# Interface substitutions in a minibinder against a Halobacteriales transcriptional regulator

The starting design was an 85-residue helical minibinder, modelled with its second and third helices lying against a transcriptional regulator from Halobacteriales.

Target sequence (possibly one domain of the protein): MAQDREHNESGQFVPEYSDEDVLGVFETVDGPVILSSDVVEELGCALETARQKLISLHEEGRLGRRKAGGRSLWWLVEDSGGDSE

Starting binder sequence: SDEKFKELIDDMKEAIDNIREMAEEVNFDENAFLAADNLRRIRRGLIANRDEFSEEVYELLKSTYDSLVKQFIELLKRSEEEASQ

In silico complex, binder last:
């Protein structure tokens, strides 16, 4: 309730955004890939927060990453062992 | 409707061209962003106009979209593996 709303800098960039929140951006933009700016736009987080979460998911093998034109494209790695139906 | 079907087909043709040029390594980064944008528009068009297509037409369009997404992601994966060390 009285978390980040009282001080804009404290906690607003704290990652209260779960992996599920970021993965939900893929459903919202209806695309096979997303940009960091898509995460910012959909979740209302800072750009640095979006990048850190995406990088973390990539390091865990959950997302693929391709650097293109000074930005990155991210996609879900669903084919890793997801060969059922 | 006929108009919505033609818009989707045009978006698919553009995505196919983008993906083909990516495979030929012609303006890869630019085509990757264009393909991403076209694939989002196709996905959104399929969702928004679901009732405008017969089940048979929808399944064909969805299958084509899924194939394009797979090709697009494979190209991104291969290019990243070759570029990164």
């Amino acid at each position: 309730m009285a978390q980040d709303r009282e001080h804009n800098e404290s906690g607003q960039f704290v990652p209260e955004y779960s992996d599920e929140d970021v993965l939900g951006v893929f459903e919202t933009v209806d695309g096979p890939v997303i940009l960091s700016s898509d995460v910012v736009e959909e979740l209302g987080c800072a750009l640095e927060t979006a990048r850190q979460k995406l990088i973390s998911l990539h390091e865990e093998g959950r997302l693929g990453r391709r650097k293109a034109g000074g930005r990155s494209l991210w996609w879900l790695v669903e084919d890793s062992g997801g060969d059922s139906e | 409707s006929d108009e919505k079907f033609k818009e989707l087909i045009d978006d698919m043709k553009e995505a196919i061209d983008n993906i083909r040029e990516m495979a030929e390594e012609v303006n890869f980064d630019e085509n990757a962003f264009l393909a991403a944008d076209n694939l989002r528009r196709i996905r959104r068009g399929l969702i928004a106009n679901r009732d405008e297509f017969s089940e048979e037409v929808y399944e064909l369009l969805k299958s084509t979209y899924d194939s394009l997404v797979k090709q697009f992601i494979e190209l991104l994966k291969r290019s990243e593996e070759e570029a990164s060390q």

On binder helix 2, Arg40, Arg43 and Arg44 faced an acidic region around target Asp30 and Asp38, while Phe33 nestled among target Leu35, Ala68, Arg71 and Leu73. Helix 3 ran from target Pro32 to the strands bearing target Arg66 and Trp75, both of which touched binder Leu76.

All structures and effects on binding described here were computed, not measured.

## Round 1: Asp29→Glu, Ile47→Lys

Asp29→Glu with Ile47→Lys was predicted to be favorable for binding. Ile47 had only grazed target Asp30, whereas lysine formed a salt bridge with this loop residue, a plausible source of the gain. Glu29 kept the contacts with target Ala68 and Gly69 but lost the salt bridge to target Arg66. This variant became the working design.

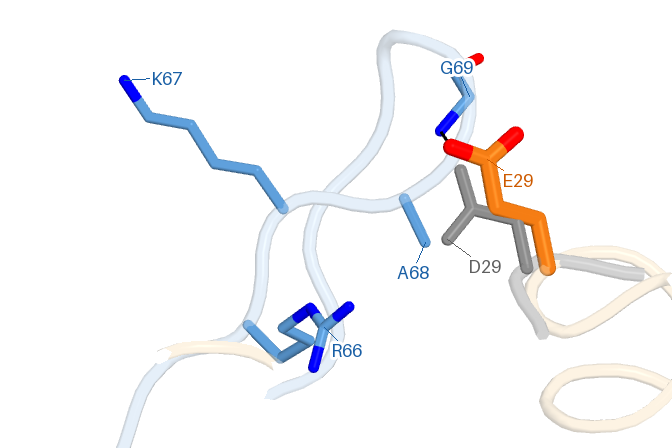
Asp29→Glu near target Arg66, Ala68 and Gly69, with the old side chain gray, the new one orange and target residues blue. These views use one predicted model apiece and draw its polar contacts as dashes; a bond that most other predictions lack is treated as absent in the text.

## Round 2: Val69→Ser, Ile73→Val

The Val69→Ser, Ile73→Val variant's predicted affinity decreased. The smaller helix 3 side chains still met target Pro32 and Trp75, respectively, but may have buried less nonpolar surface. Neither was kept.

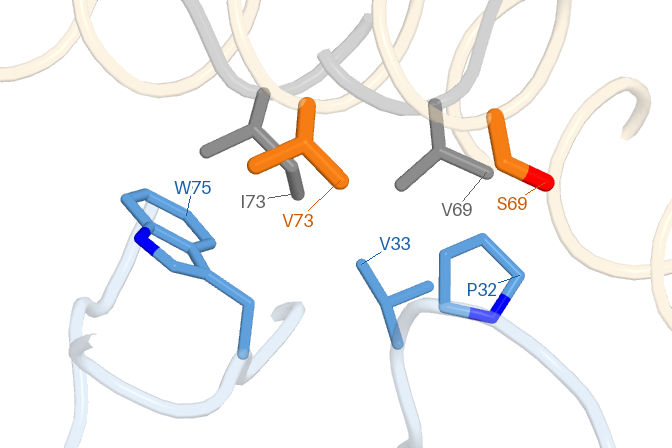
Val69→Ser and Ile73→Val beside target Pro32, Val33 and Trp75.

## Round 3: Ala36→Thr, Ile73→Val, Lys77→Ala, Ala83→Gln

Together, these substitutions were expected to leave the binder holding the target more tightly. Thr36 rested against target Val33, which alanine had scarcely reached. Gln83 extended the interface to target Arg66 and Lys67, hydrogen-bonding to the latter's backbone, and binder Glu29 paired with target Arg66. Val73 stayed on target Trp75, while Ala77 largely lost touch with it. No single change could be credited, and all four were carried forward.

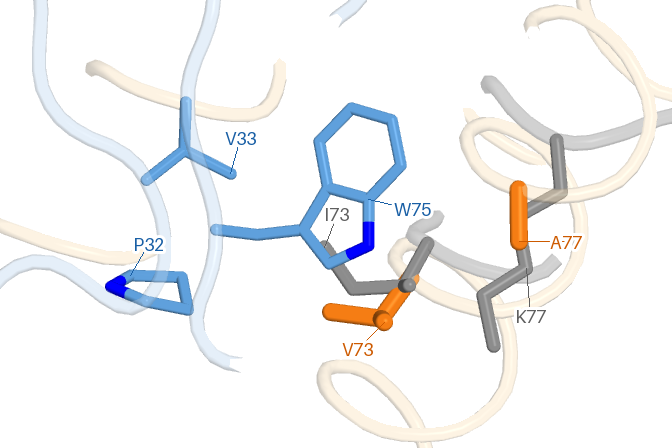
Ile73→Val and Lys77→Ala near target Pro32, Val33 and Trp75.

## Round 4: Glu29→Asp, Arg40→Asn, Phe72→Leu, Gln83→Asp

This set was computed to be strongly unfavorable and was discarded. No reliable binding arrangement emerged. Arg40 had bonded to the target's Val33 backbone and Asp38 carboxylate, a role that short, neutral asparagine probably could not fill, although the other changes may have contributed.

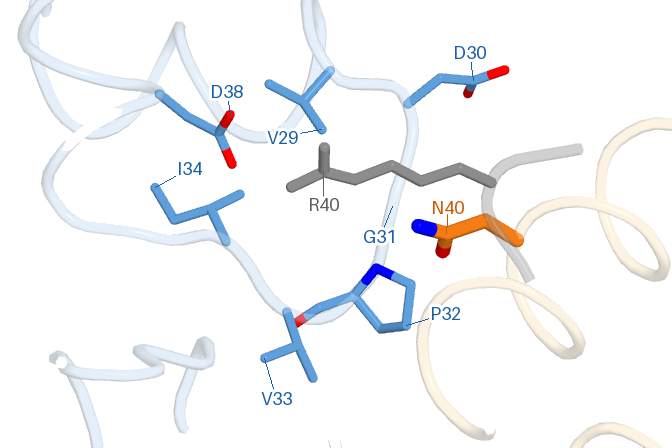
Arg40→Asn with target Val29 through Ile34 and Asp38.

## Round 5: Arg44→Lys, Gln83→Ser

Modelled affinity fell for the Arg44→Lys, Gln83→Ser variant, which was not retained. Lysine preserved the charge but lost both the salt bridge to target Asp30 and the hydrogen bond to the target's Val29 backbone, suggesting that arginine's branched guanidinium group mattered. Ser83 made no lasting contact.

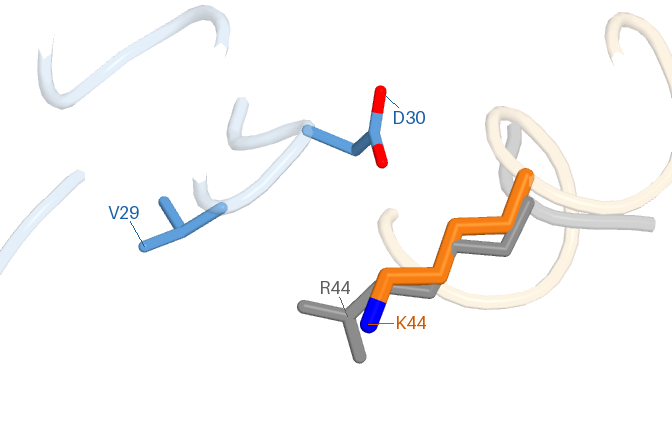
Arg44→Lys beside target Val29 and Asp30.

## Round 6: Arg40→Tyr, Phe72→Tyr, Leu76→Pro, Ala77→Leu

These substitutions were predicted to make binding much less tight. The binder docked differently, with Tyr40 against target Leu35, Arg71 and Leu73, away from the acidic region. Losing the arginine's charge or distorting helix 3 with proline could each account for this. The working design stood.

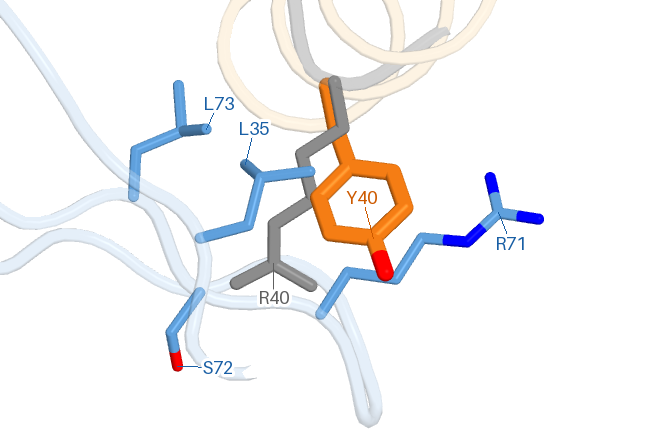
Arg40→Tyr near target Leu35, Arg71 and Leu73, with the previous binder superposed on the new pose.

## Round 7: Arg44→Ile, Tyr65→Arg

Arg44→Ile with Tyr65→Arg was unfavorable in the prediction and was dropped. Isoleucine still touched target Asp30 but could not reproduce arginine's polar bonds. A new hydrogen bond from binder Arg65 to the target's Asp30 backbone apparently did not compensate.

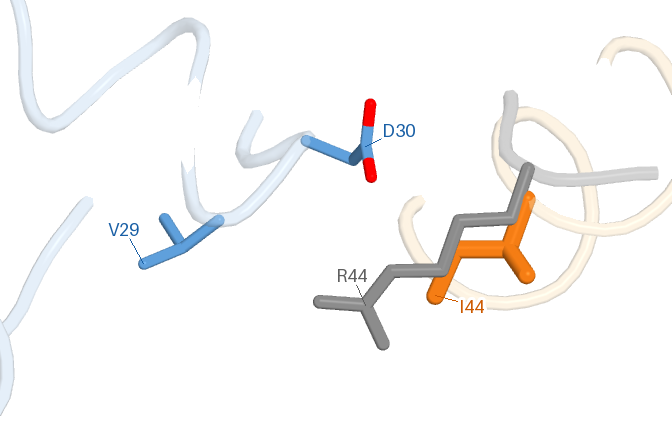
Arg44→Ile beside target Val29 and Asp30.

## Round 8: Arg43→Glu, Gln83→Tyr

The Arg43→Glu, Gln83→Tyr variant's computed affinity decreased. Arg43 had formed salt bridges with target Glu27 and Asp30. Glutamate gained a hydrogen bond to the target's Gly31 backbone but put a negative charge beside that same aspartate, probably causing repulsion. Tyr83 lost glutamine's contacts. The pair was set aside.

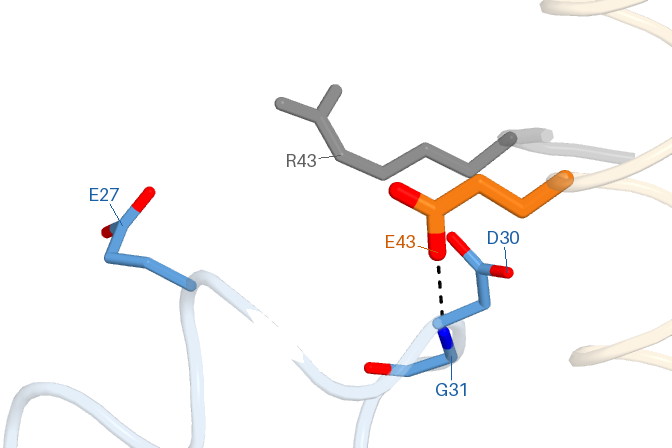
Arg43→Glu near target Glu27, Asp30 and Gly31.

## Round 9: Arg40→Glu, Arg44→Lys, Lys47→Tyr, Tyr65→Trp

This combination was expected to loosen binding greatly and was rejected. The binder could not be placed with confidence. Its residues 40, 44 and 47 had all paired with target carboxylates, so reversing one charge and removing another plausibly spoiled the electrostatic match.

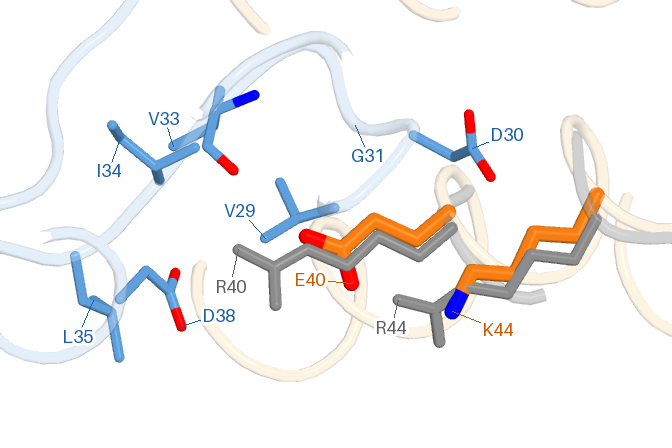
Arg40→Glu and Arg44→Lys with target Val29, Asp30, Val33 and Asp38.

## Round 10: Glu29→Arg, Val69→Glu

Glu29→Arg with Val69→Glu was modelled as highly unfavorable. Arg29 remained against target Ala68 but could not pair with the like-charged target Arg66. Glu69 set a carboxylate against nonpolar target Pro32, where shedding water would probably be costly. Neither was adopted.

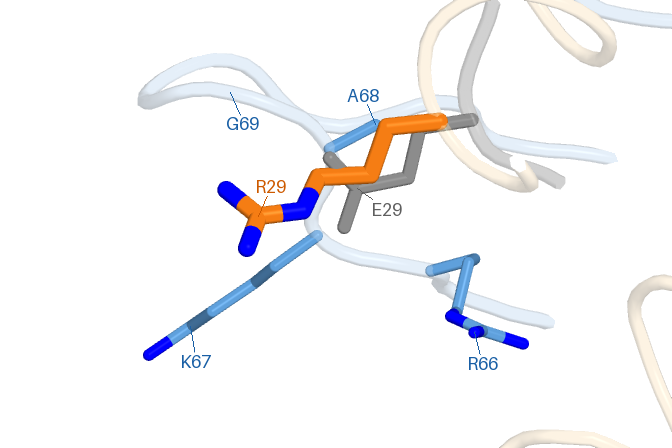
Glu29→Arg beside target Arg66 through Gly69.

## Round 11: Leu39→Gln, Arg43→His, Arg44→Ile, Leu76→Lys

This variant's predicted affinity dropped sharply, and it gave no dependable complex. Polar residues replaced the leucines that had covered target Pro32 and Trp75, and both arginines paired with target Asp30 were removed. Either loss could have been responsible, and the set was discarded.

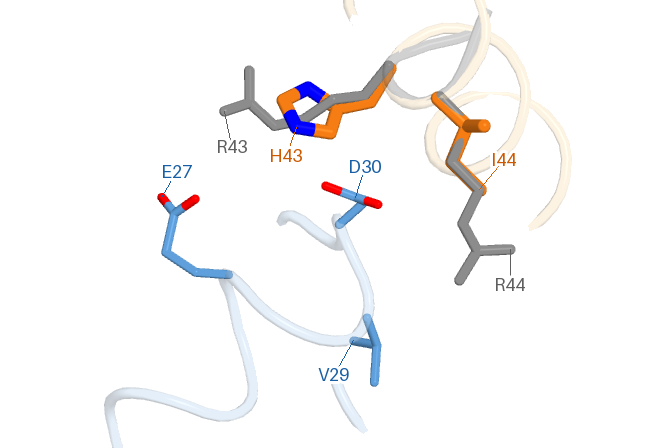
Arg43→His and Arg44→Ile near target Glu27, Val29 and Asp30, with the variant superposed on the earlier pose.

## Round 12: Leu76→Phe, Glu80→Gln

Leu76→Phe with Glu80→Gln left the binder attached far less tightly in the model, with its placement uncertain. A rigid ring may not have fitted where leucine lay against target Arg66 and Trp75, although Glu80's hydrogen bond to target His58 could also have been disturbed. The working design was unchanged.

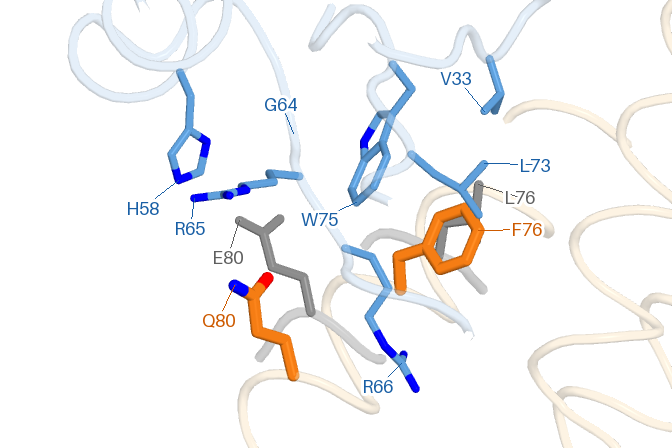
Leu76→Phe and Glu80→Gln with target His58, Arg65, Arg66 and Trp75.

## Round 13: Phe33→Leu, Thr36→Ser

Phe33→Leu with Thr36→Ser was predicted to be unfavorable and was not kept. Leu33 no longer reached target Leu35 or Leu73, and Ser36, lacking threonine's methyl group, only brushed target Val33. Both changes apparently thinned the nonpolar packing.

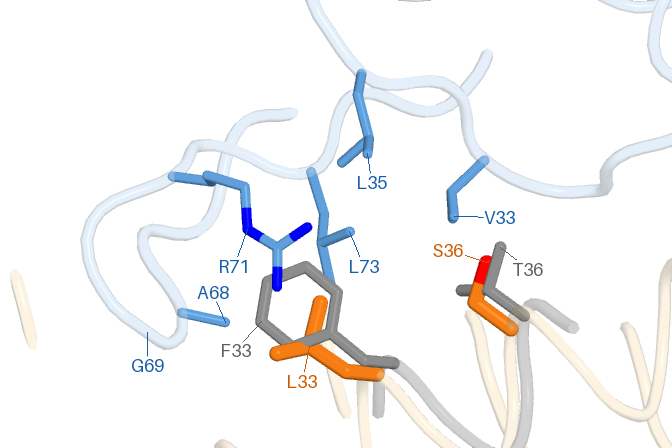
Phe33→Leu and Thr36→Ser among target Val33, Leu35, Ala68, Arg71 and Leu73.

## Round 14: Phe28→Tyr, Gln83→Arg

The Phe28→Tyr, Gln83→Arg variant's computed affinity was roughly maintained. Tyr28 lay against target Arg66 as phenylalanine had. Arg83 lost glutamine's contacts and binder Glu29 lost its salt bridge, so the contacts did not explain the tolerance. The working design stayed as it was.

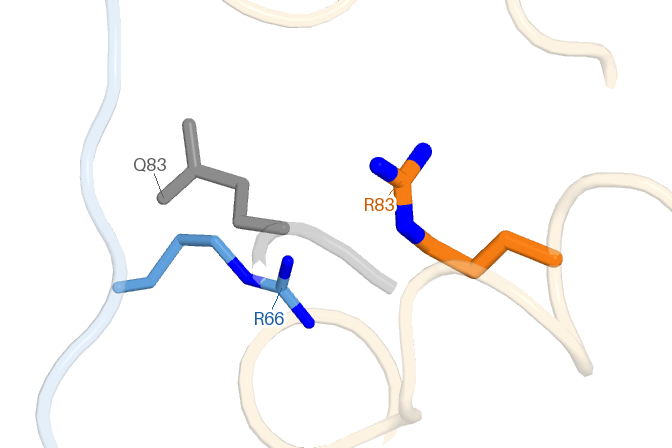
Gln83→Arg near target Arg66, with the previous binder superposed on the new pose.

## Round 15: Val69→Ser, Glu80→Ala

Val69→Ser with Glu80→Ala was expected to tighten binding, and both entered the working design. Ala80 gave up contacts with target His58, Arg65 and Trp75 and settled against target Arg66, while Ser69 remained on target Pro32. Because Ser69 had accompanied a loss in round 2, the compact alanine seemed the likelier contributor, but the backgrounds differed and neither change was tested alone.

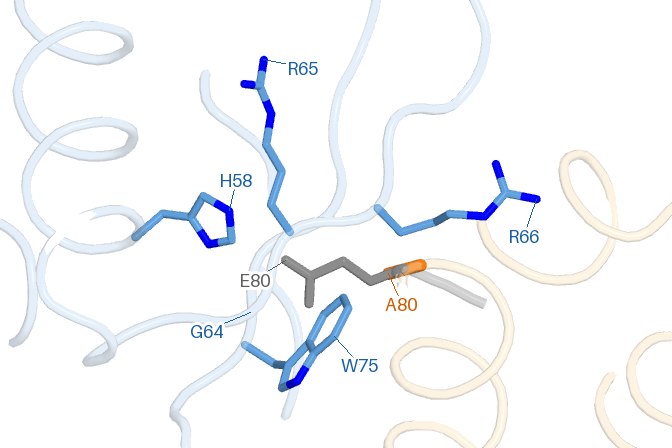
Glu80→Ala with target His58, Arg65, Arg66 and Trp75.

## Round 16: Phe28→Leu, Leu76→Glu

Phe28→Leu with Leu76→Glu was computed to be very unfavorable and was rejected. No well-defined complex resulted. Placing a charge against target Trp75 was one possible cause, and removing the aromatic ring beside target Arg66 was another.

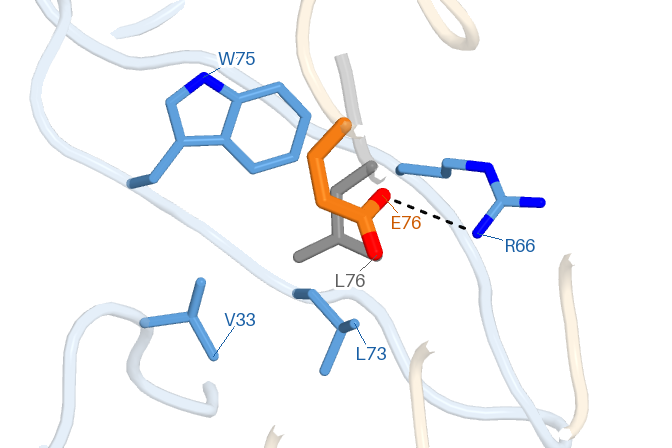
Leu76→Glu with target Val33, Arg66, Leu73 and Trp75.

## Round 17: Leu8→Ile, Thr36→Ile

Predicted affinity was essentially unchanged in the Leu8→Ile, Thr36→Ile variant, which was not adopted. Binder residue 8, in helix 1, lay outside the interface. Ile36 touched target Leu73 as well as Val33, suggesting that either β-branched side chain suited this spot.

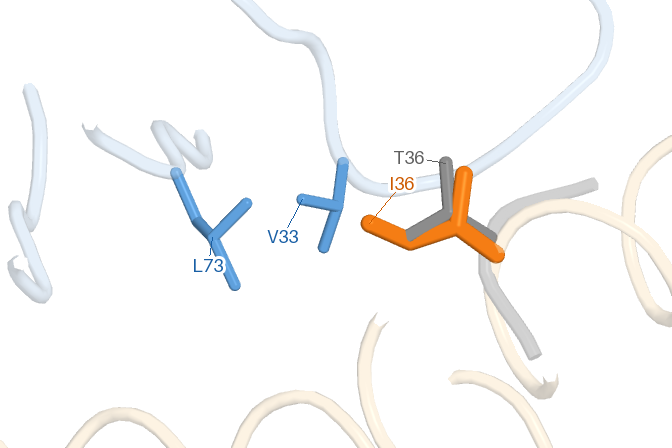
Thr36→Ile beside target Val33 and Leu73.

## Round 18: Glu29→Asp, Arg43→Gly

Glu29→Asp with Arg43→Gly left modelled binding about as tight as before. Asp29 preserved the salt bridge to target Arg66. Gly43 hardly reached target Asp30 and binder Arg44 lost its polar bonds, perhaps offset by a new hydrogen bond from binder Tyr65 to the target's Asp30 backbone. The pair was not carried forward.

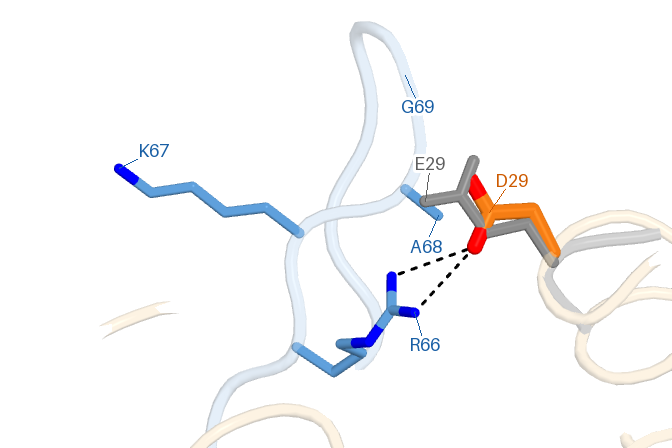
Glu29→Asp beside target Arg66 through Gly69.

## Round 19: Ser69→Ile, Leu76→Tyr

Ser69→Ile with Leu76→Tyr was predicted to be strongly unfavorable and was dropped. The binder found no convincing position. As in round 12, an aromatic residue 76 may have crowded target Arg66 and Trp75, though an effect of binder Ile69 could not be excluded.

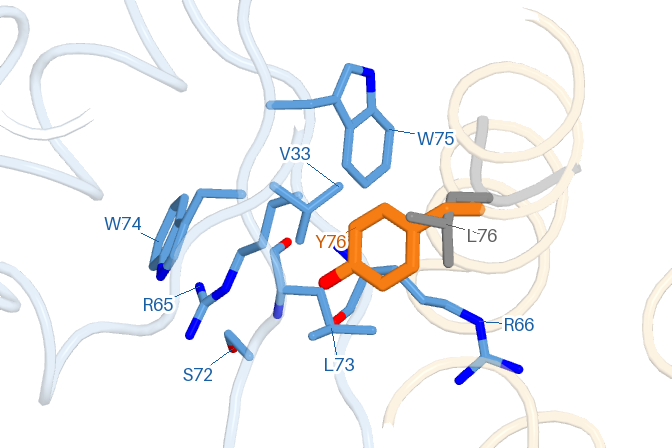
Leu76→Tyr near target Val33, Arg66, Leu73 and Trp75, with the variant superposed on the earlier pose.

## Final design and the target's preferences

The best design was that of round 15, with a confidently modelled interface and far better predicted binding than the start. It carried Asp29→Glu, Ala36→Thr, Ile47→Lys, Val69→Ser, Ile73→Val, Lys77→Ala, Glu80→Ala and Ala83→Gln.

Final binder sequence: SDEKFKELIDDMKEAIDNIREMAEEVNFEENAFLATDNLRRIRRGLKANRDEFSEEVYELLKSTYDSLSKQFVELLARSAEEQSQ

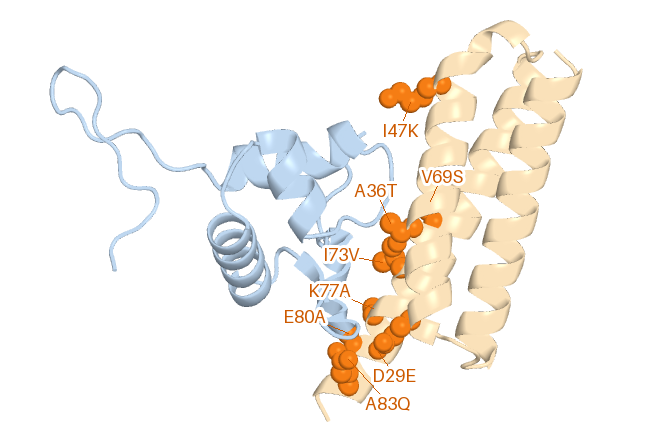
The final complex, with the target pale blue, the binder pale orange and side chains that differ from the start as orange spheres.

Substitutions always came in groups, so preferences at single positions remained inferences. On binder helix 2, the predictions favored positive charge toward target Asp30 and Asp38, particularly arginine at 40 and 44 and lysine at 47. Position 43 was more forgiving, tolerating glycine. They also favored an aromatic residue at 28 and an acidic one at 29 beside target Arg66, phenylalanine at 33 against target Leu35 and Leu73, and threonine or isoleucine at 36 against target Val33.

On helix 3, the predictions favored leucine at 76 against target Arg66 and Trp75, since every variant that replaced it fared far worse. Alanine at 80 and glutamine at 83 accompanied gains, although the glutamine was not indispensable. The predictions weighed against acidic residues facing the target's acidic region or Pro32, positive charge at binder position 29, trimming both 33 and 36, and aromatic, charged or helix-breaking residues at 76.